Client: The target is serine O-acetyltransferase EpsC from Lactobacillales, possibly just one domain of it: AQIGEGVFIDHGMGVVIGETPIIEDDVVLFHGVTLGGTGKEKGKRHPTIKKGAFISAHAQILGPVTIGESARIGASAVVLSDIPNEATAVGIPAKVVRIKGKKVSQDDQNL

The starting binder is a nanobody, numbered sequentially along its chain: QVQLQESGGGLVQPGGSLRLSCAASGTIVSRSVLGWYRQAPGKERELVASINIAGITEYAESVEGRFTISRDNVKNTLYLQMNSLKPEDTAMYYCRDFISDSWGQGTQVTVSS

A model of the two together, with the target as the first chain:
């Protein structure tokens, strides 16, 4: 894994970081977070977590997805798609519910 | 290839119970993210319950407290236990593997007196 400066891992317990994730500066990871692959990829198989992203407890970020700058991932969320900069995503599977603090339409992300 | 096969649907009276099964191959249910969807006539398909790799679950408000998603790693099978069934639960029920984006063919649940 490539890990930037100022990365904070809260309590550290149960955090799983796979072989190829990229974690940029000032990222916060809470306990129980998984940054892993899906088993279907060759090469870069793990997430990229952009600067300042906040990953809440027990979230699972899976595959070669990108978590955008300053994005917030809710507790226990499962992220299987890229998350835009400054977005908040929650749920299983995760859906973006806010961007830059403003609510977004559910119809735009119905998976 | 991931293959998913639902079973266990049928006709049941209001207040009754059913357990749906989703037999999986080409994926391991304990290492995937899975869910149950339903689609009533004239309505959009909706997520009913989901379970992540760690076993943490999430439910639609309309079924919370009545439905339970679970999995059996030995049989490689996902379940939906449905209790206190209501006519509004009448739908085709589908299992989905979110990682492979695979769907089963569906099993019909009809709640009618």
């Amino acid at each position: 894994a490539q890990i930037g400066e100022g990365v904070f891992i809260d309590h550290g317990m149960g955090v799983v970081i796979g072989e190829t994730p990229i974690i940029e500066d000032d990222v916060v990871l809470f306990h129980g977070v998984t940054l892993g692959g899906t088993g279907k990829e060759k090469g870069k198989r793990h997430p990229t977590i952009k600067k300042g992203a906040f990953i809440s407890a027990h979230a699972q970020i899976l595959g070669p997805v990108t978590i955008g700058e300053s994005a917030r991932i809710g507790a226990s969320a499962v992220v299987l798609s890229d998350i835009p900069n400054e977005a908040t995503a929650v749920g299983i599977p995760a859906k973006v519910v806010r961007i830059k603090g403003k609510k977004v339409s559910q119809d735009d992300q119905n998976l | 290839q991931v293959q998913l096969q639902e079973s266990g649907g049928g006709l049941v009276q209001p207040g009754g119970s059913l357990r749906l099964s989703c037999a999986a191959s080409g994926t391991i249910v304990s290492r995937s993210v899975l869910g149950w969807y339903r689609q009533a006539p004239g309505k959009e398909r909706e997520l009913v319950a989901s379970i992540n790799i760690a076993g943490i679950t999430e439910y639609a408000e309309s079924v919370e407290g009545r439905f339970t998603i679970s999995r059996d790693n030995v049989k490689n099978t996902l379940y939906l236990q449905m209790n206190s069934l209501k006519p509004e639960d009448t739908a085709m029920y589908y299992c989905r593997d979110f990682i492979s984006d695979s769907w089963g063919q569906g099993t019909q649940v009809t709640v009618s007196s």

Where does it sit?

Consultant: On a patch of strands and loops. From the binder's CDR2, Ser50 and Glu58 meet target Ile92, Asn52 and Ile53 meet target Gln60, and Ile56 meets target His58. Its CDR1 reaches target Val78, and its CDR3 reaches target Thr38, Lys40 and Pro93. Every structure and outcome here is a computed prediction, not a measurement.

Client: In the opening round, is Ser50→Met + Phe98→Val good or bad for binding?

Consultant: Bad, by prediction. Binder Ser50 rests against target Ile92, and Phe98 in CDR3 against target Pro93, but the variant cannot be placed reliably. Methionine may crowd its spot, or valine may miss the aromatic ring's fit against proline. The starting design remains the parent sequence, the one each round builds on.

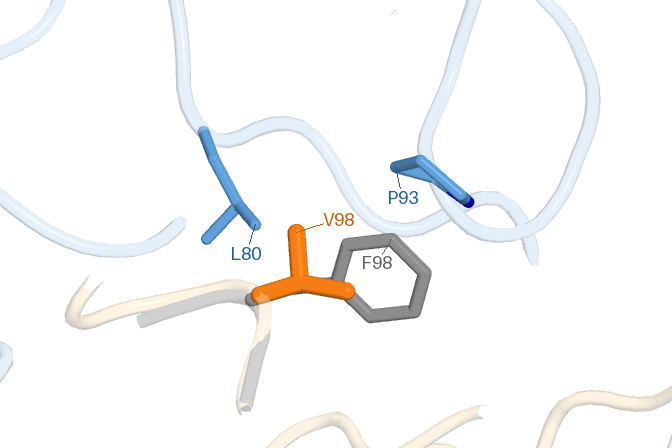
Phe98→Val laid onto the parent's pose near target Leu80 and Pro93, with the old side chain gray, the new one orange and target residues blue. Only one of the repeated predictions is pictured each time, with dashes for its possible hydrogen bonds; the text follows the consensus of the predictions, so the two can differ.

Client: Consider Ala54→Gln. Does it raise, lower or preserve binding?

Consultant: It raises predicted binding greatly. In CDR2, alanine only grazes target Gln60. Glutamine reaches further, lying against target Gly32 and hydrogen-bonding to Thr34 and the backbone of the target's Gly14, Gly32 and Val33. Its amide both donates and accepts hydrogen bonds, which probably suits this exposed backbone. Gln54 joins the parent sequence.

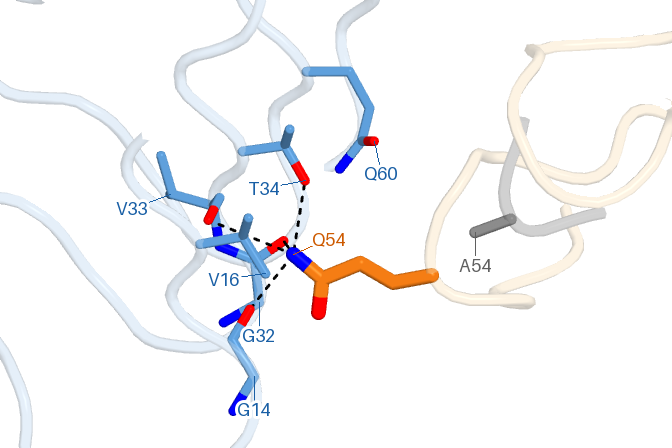
Ala54→Gln among target Gly14, Val16, Gly32, Val33, Thr34 and Gln60.

Client: Following Ser50→Gly, how does the binder compare with the parent sequence?

Consultant: It is predicted to bind far worse. Serine touches target Ile92, whereas the glycine variant finds no dependable binding position. Removing the side chain may loosen the base of CDR2 as well as forfeit that contact. Ser50 stays.

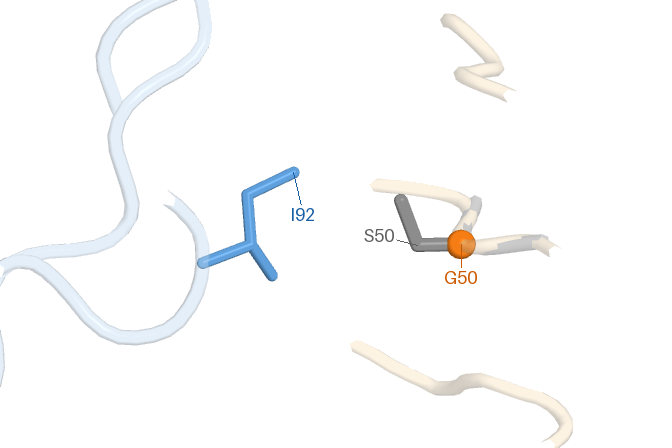
Ser50→Gly laid onto the parent's pose beside target Ile92.

Client: Would you classify Arg96→Phe as enhancing, neutral or detrimental?

Consultant: Strongly detrimental to computed affinity, with no trustworthy complex. Arg96 in CDR3 only brushes target Pro93, so its contacts don't explain the loss. It might support the binder's own loop, and it is retained.

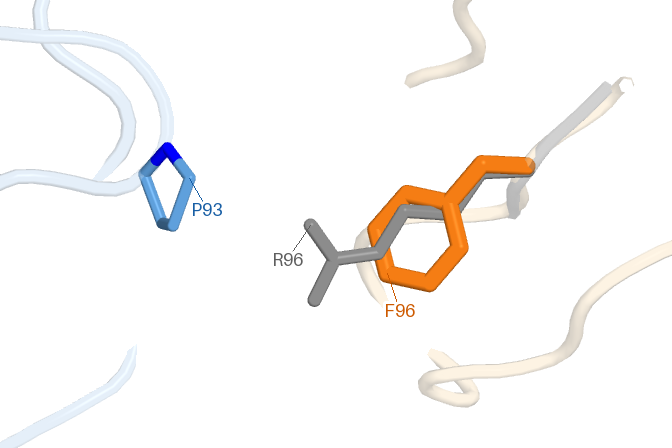
Arg96→Phe laid onto the parent's pose near target Pro93.

Client: Good or bad for binding: Ser50→Leu + Ile56→Trp?

Consultant: Very bad, the predictions say. The original residues meet target Ile92 and His58 respectively, and with both enlarged the binder's placement becomes uncertain. Crowding is plausible, but it could come from either mutation. Neither is kept.

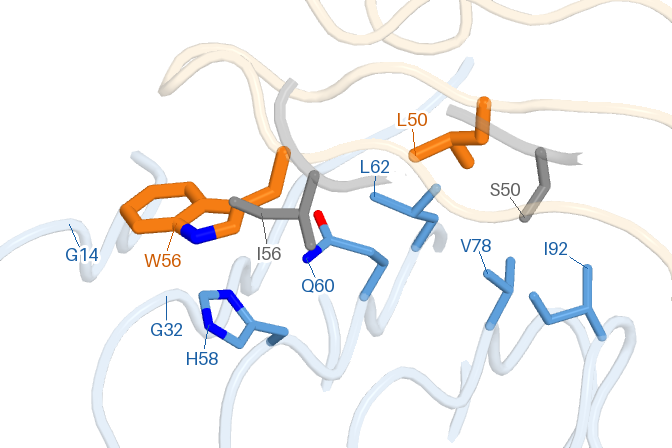
Ser50→Leu + Ile56→Trp, with target residues including His58, Gln60 and Ile92.

Client: What does Asn52→Leu + Ile53→Glu do to binding?

Consultant: It lowers predicted binding sharply. In the parent, binder Asn52 lies against target Gln60 and Ile53 against target Leu62; the variant has no reliable arrangement. The pair puts a hydrocarbon beside an amide and a charge beside a leucine, and either mismatch could be responsible. Both are discarded.

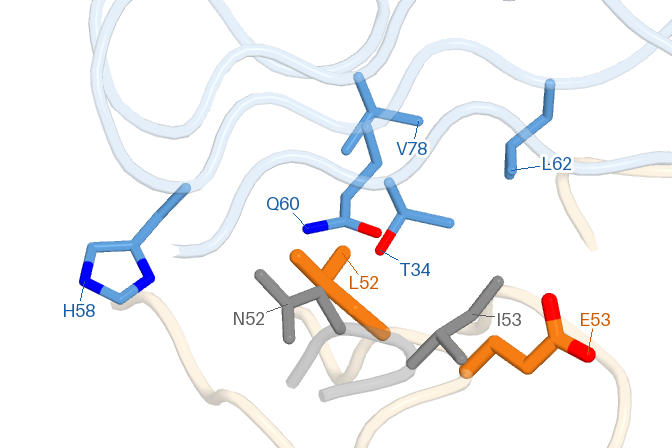
Asn52→Leu + Ile53→Glu near target Thr34, His58, Gln60, Leu62 and Val78.

Client: After Gln54→Leu, how does the binder measure up?

Consultant: Its modelled binding is much worse, and its position is no longer clear. Leucine offers similar bulk but cannot make glutamine's hydrogen bonds to target Thr34 and the nearby backbone. Filling the space is apparently not enough, so Gln54 stays.

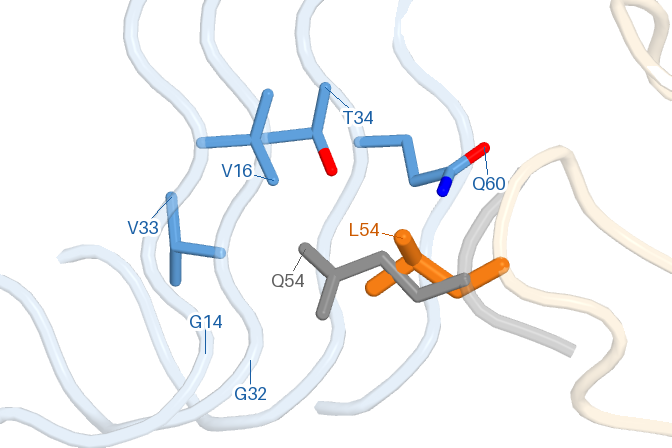
Gln54→Leu beside target Gly14, Gly32, Val33 and Thr34.

Client: Is Asn52→Gly + Glu58→Thr enhancing, neutral or detrimental?

Consultant: Detrimental to predicted affinity. Glycine all but loses asparagine's contact with target Gln60. Threonine still meets target Ile92, but gives up the packing and hydrogen bond that glutamate has with target Ser76 in this parent. This round cannot separate those losses, and the parent sequence stands.

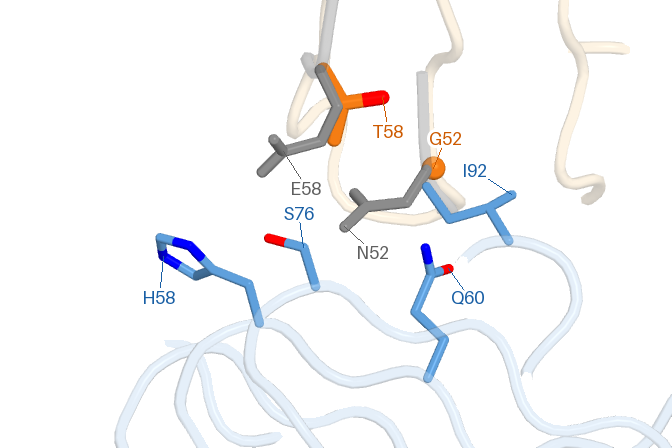
Asn52→Gly + Glu58→Thr near target His58, Gln60, Ser76 and Ile92.

Client: And Ile56→Tyr, good or bad?

Consultant: Good, as computed. Both side chains lie against target His58, so the binder gains no new partner. A flat aromatic ring may simply fit against histidine better than a branched chain does. Tyr56 is carried forward.

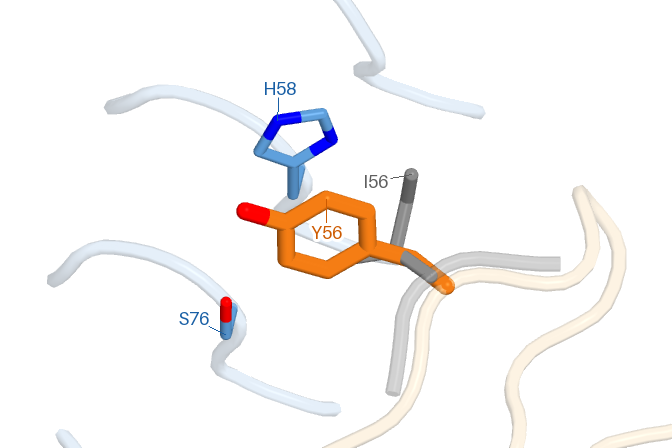
Ile56→Tyr beside target His58 and Ser76.

Client: Take Phe98→Ser. Is binding raised, lowered or preserved?

Consultant: Lowered heavily, in the prediction. Phenylalanine covers target Ile92 and Pro93, while serine only skims target Leu80 and Ile92. Binder Leu47 and Ser50 also lose target Ile92, and Glu58 loses its packing against target Ser76, although Gln54 gains target Val16. The ring seems to hold a hydrophobic cluster together, and it stays.

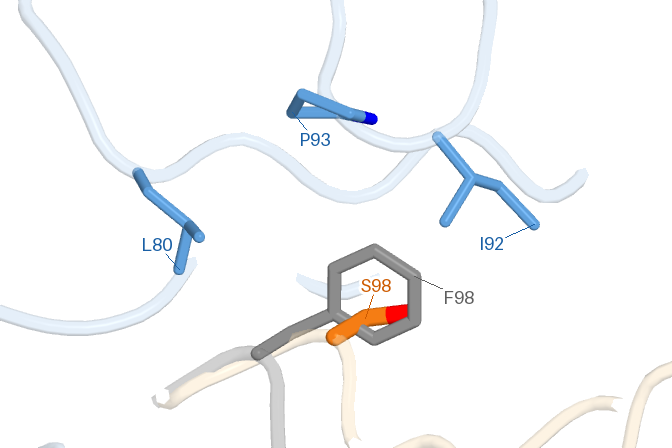
Phe98→Ser near target Leu80, Ile92 and Pro93.

Client: How does Asn52→Ile compare with the parent sequence?

Consultant: It is expected to bind far worse. Isoleucine keeps target Gln60 and adds target His58, while binder Val33 and Phe98 pick up target Gln60 and Val78 respectively. But binder Ile53 loses target Leu62, and Ser50 and Glu58 lose target Ile92. A branched, nonpolar residue here may shift CDR2 out of place. Asn52 remains.

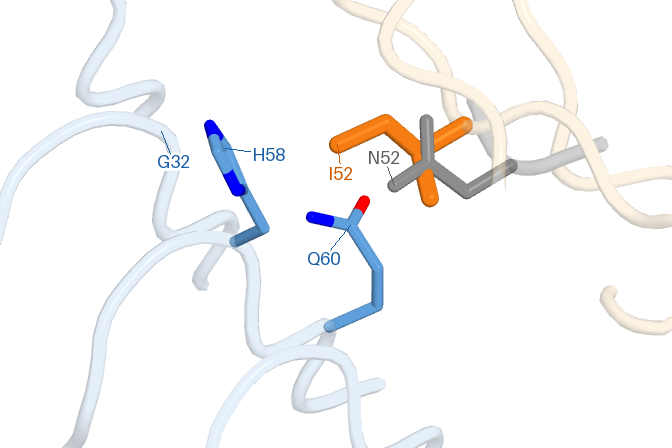
Asn52→Ile near target Gly32, His58 and Gln60.

Client: How would you classify Ile99→Ser?

Consultant: As detrimental to modelled affinity. In this parent, the CDR3 isoleucine nestles against target Thr38 and Leu62, which serine hardly reaches. New contacts elsewhere, including a backbone hydrogen bond from binder Ile53 to target Gln60, apparently don't make up for the lost hydrophobic bulk. Ile99 is retained.

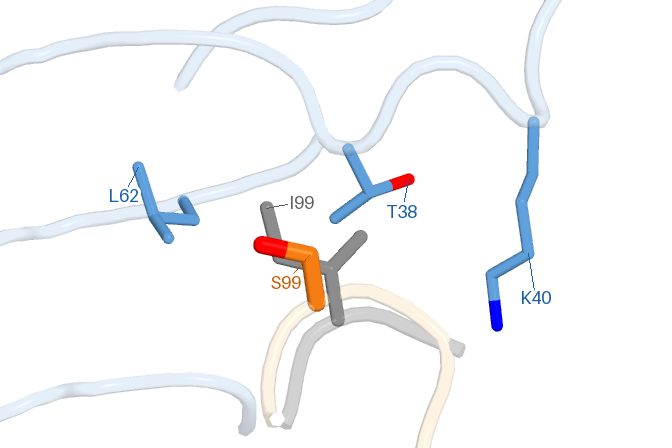
Ile99→Ser beside target Thr38, Lys40 and Leu62.

Client: Is Tyr56→His + Glu58→Thr good or bad for binding?

Consultant: Good, according to the prediction. Histidine keeps a ring against target His58, and threonine keeps target Ile92. Glutamate's link to target Ser76 disappears, as does binder Ser50's packing against target Ile92, so the contacts don't explain the gain, and neither mutation can be credited alone. Still, the Ser76 hydrogen bond looks dispensable. Both mutations enter the parent sequence.

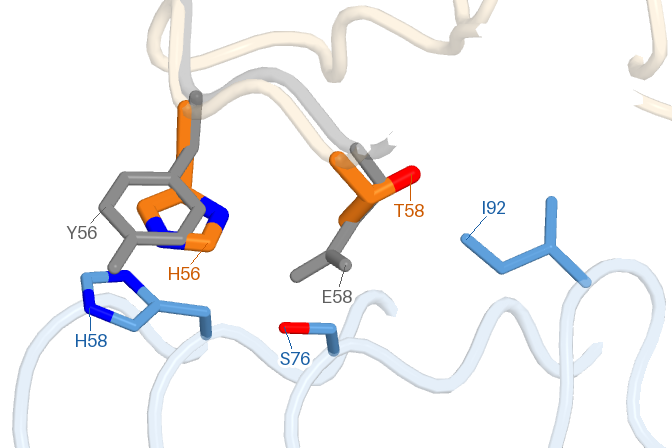
Tyr56→His + Glu58→Thr near target His58, Ser76 and Ile92.

Client: Consider Gln54→Ala in this parent. Which way does binding move?

Consultant: Predicted binding falls. Alanine gives up the hydrogen bonds to target Gly14, Gly32, Val33 and Thr34 for a glancing touch on Gln60. Binder Ile53 regains its backbone bond to target Gln60, but Leu47 loses target Ile92 and Asn52 loses a hydrogen bond to the backbone of target His58. Glutamine appears to steady its neighbors too, and is kept.

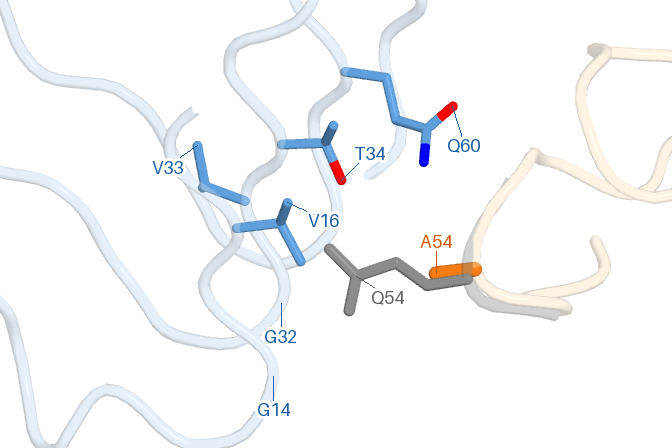
Gln54→Ala among target Gly14, Gly32, Val33, Thr34 and Gln60.

Client: Following Ser50→Thr + Gln54→Glu, how does the binder compare?

Consultant: Its computed binding is far worse. Threonine sits closer against target Ile92 than serine does, and binder Ile53 again bonds to target Gln60. Glutamate keeps the hydrogen bond to target Thr34 but loses those to the backbone, plausibly because a carboxylate cannot donate to carbonyl oxygens. Threonine may share the blame, and neither is adopted.

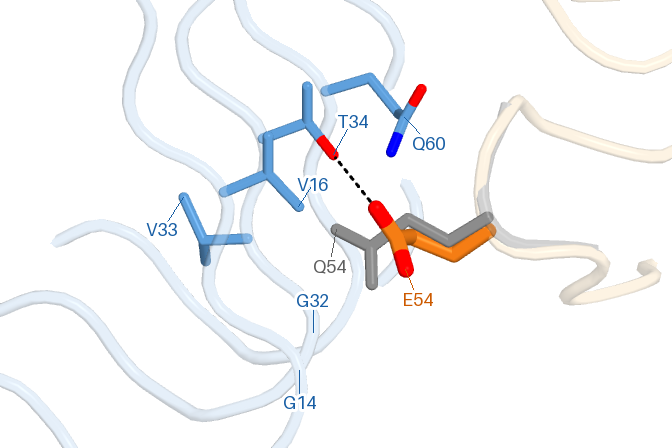
Gln54→Glu beside target Gly14, Gly32, Val33 and Thr34.

Client: Enhancing, neutral or detrimental: Ser100→Arg?

Consultant: About neutral for predicted affinity. Serine in CDR3 scarcely reaches target Lys40, whereas arginine lies against it, and binder Ile99 gains a backbone hydrogen bond to that lysine. Bringing positive charges together may cancel the benefit. The parent sequence is unchanged.

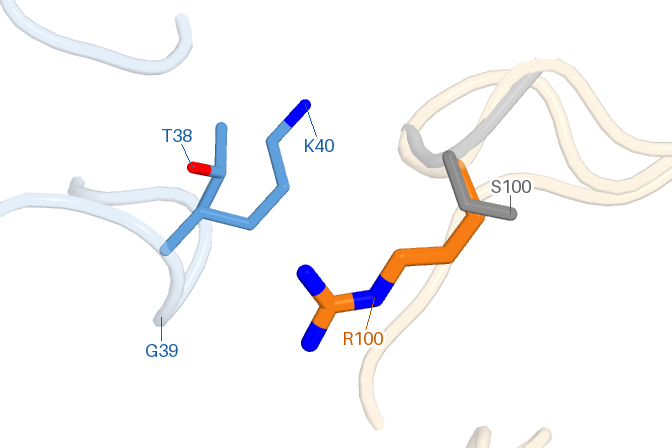
Ser100→Arg near target Thr38, Gly39 and Lys40.

Client: Which design comes out best overall?

Consultant: The one carrying Ala54→Gln + Ile56→His + Glu58→Thr. It is predicted to bind far better than the starting design, with moderate confidence in the modelled interface.

Its sequence is: QVQLQESGGGLVQPGGSLRLSCAASGTIVSRSVLGWYRQAPGKERELVASINIQGHTTYAESVEGRFTISRDNVKNTLYLQMNSLKPEDTAMYYCRDFISDSWGQGTQVTVSS

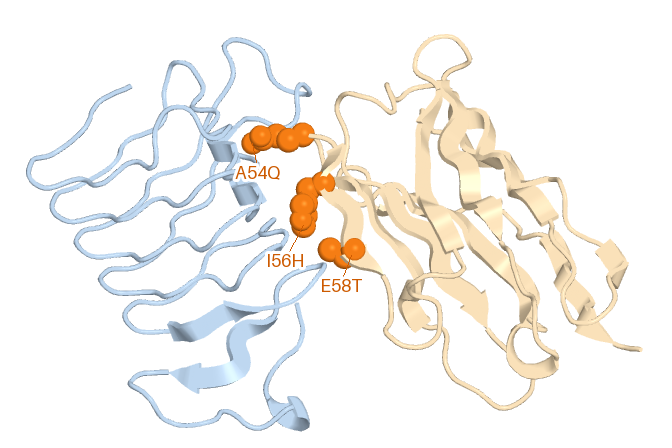
The whole final complex, with the target pale blue, the binder pale orange and the side chains that differ from the start as orange spheres.

Client: So what does this target want from a binder?

Consultant: The predictions favor a polar anchor with hydrophobic support. The anchor is glutamine at binder position 54, whose neutral amide bonds to target Thr34 and the backbone of the target's Gly14, Gly32 and Val33. For support, they favor an aromatic ring at 98 over target Ile92 and Pro93, and a bulky aliphatic residue at 99 against target Thr38 and Leu62. Binder Val33, Leu47 and Ile53 add nonpolar contacts with target Val78, Ile92 and Leu62 respectively.

Beside target His58, they favor asparagine at binder position 52 and a ring at 56, either tyrosine or, paired with Thr58, histidine. Tryptophan there appears only in a losing pair. Binder Ser50 and Arg96 are best left alone, since every variant altering them fares worse, though some carry another mutation too.

The predictions argue against removing the amide at 54, shrinking 98 or 99 to serine, and putting isoleucine at 52. They also caution against chasing extra contacts, which leave computed binding unchanged with arginine at 100 and fail to rescue isoleucine at 52.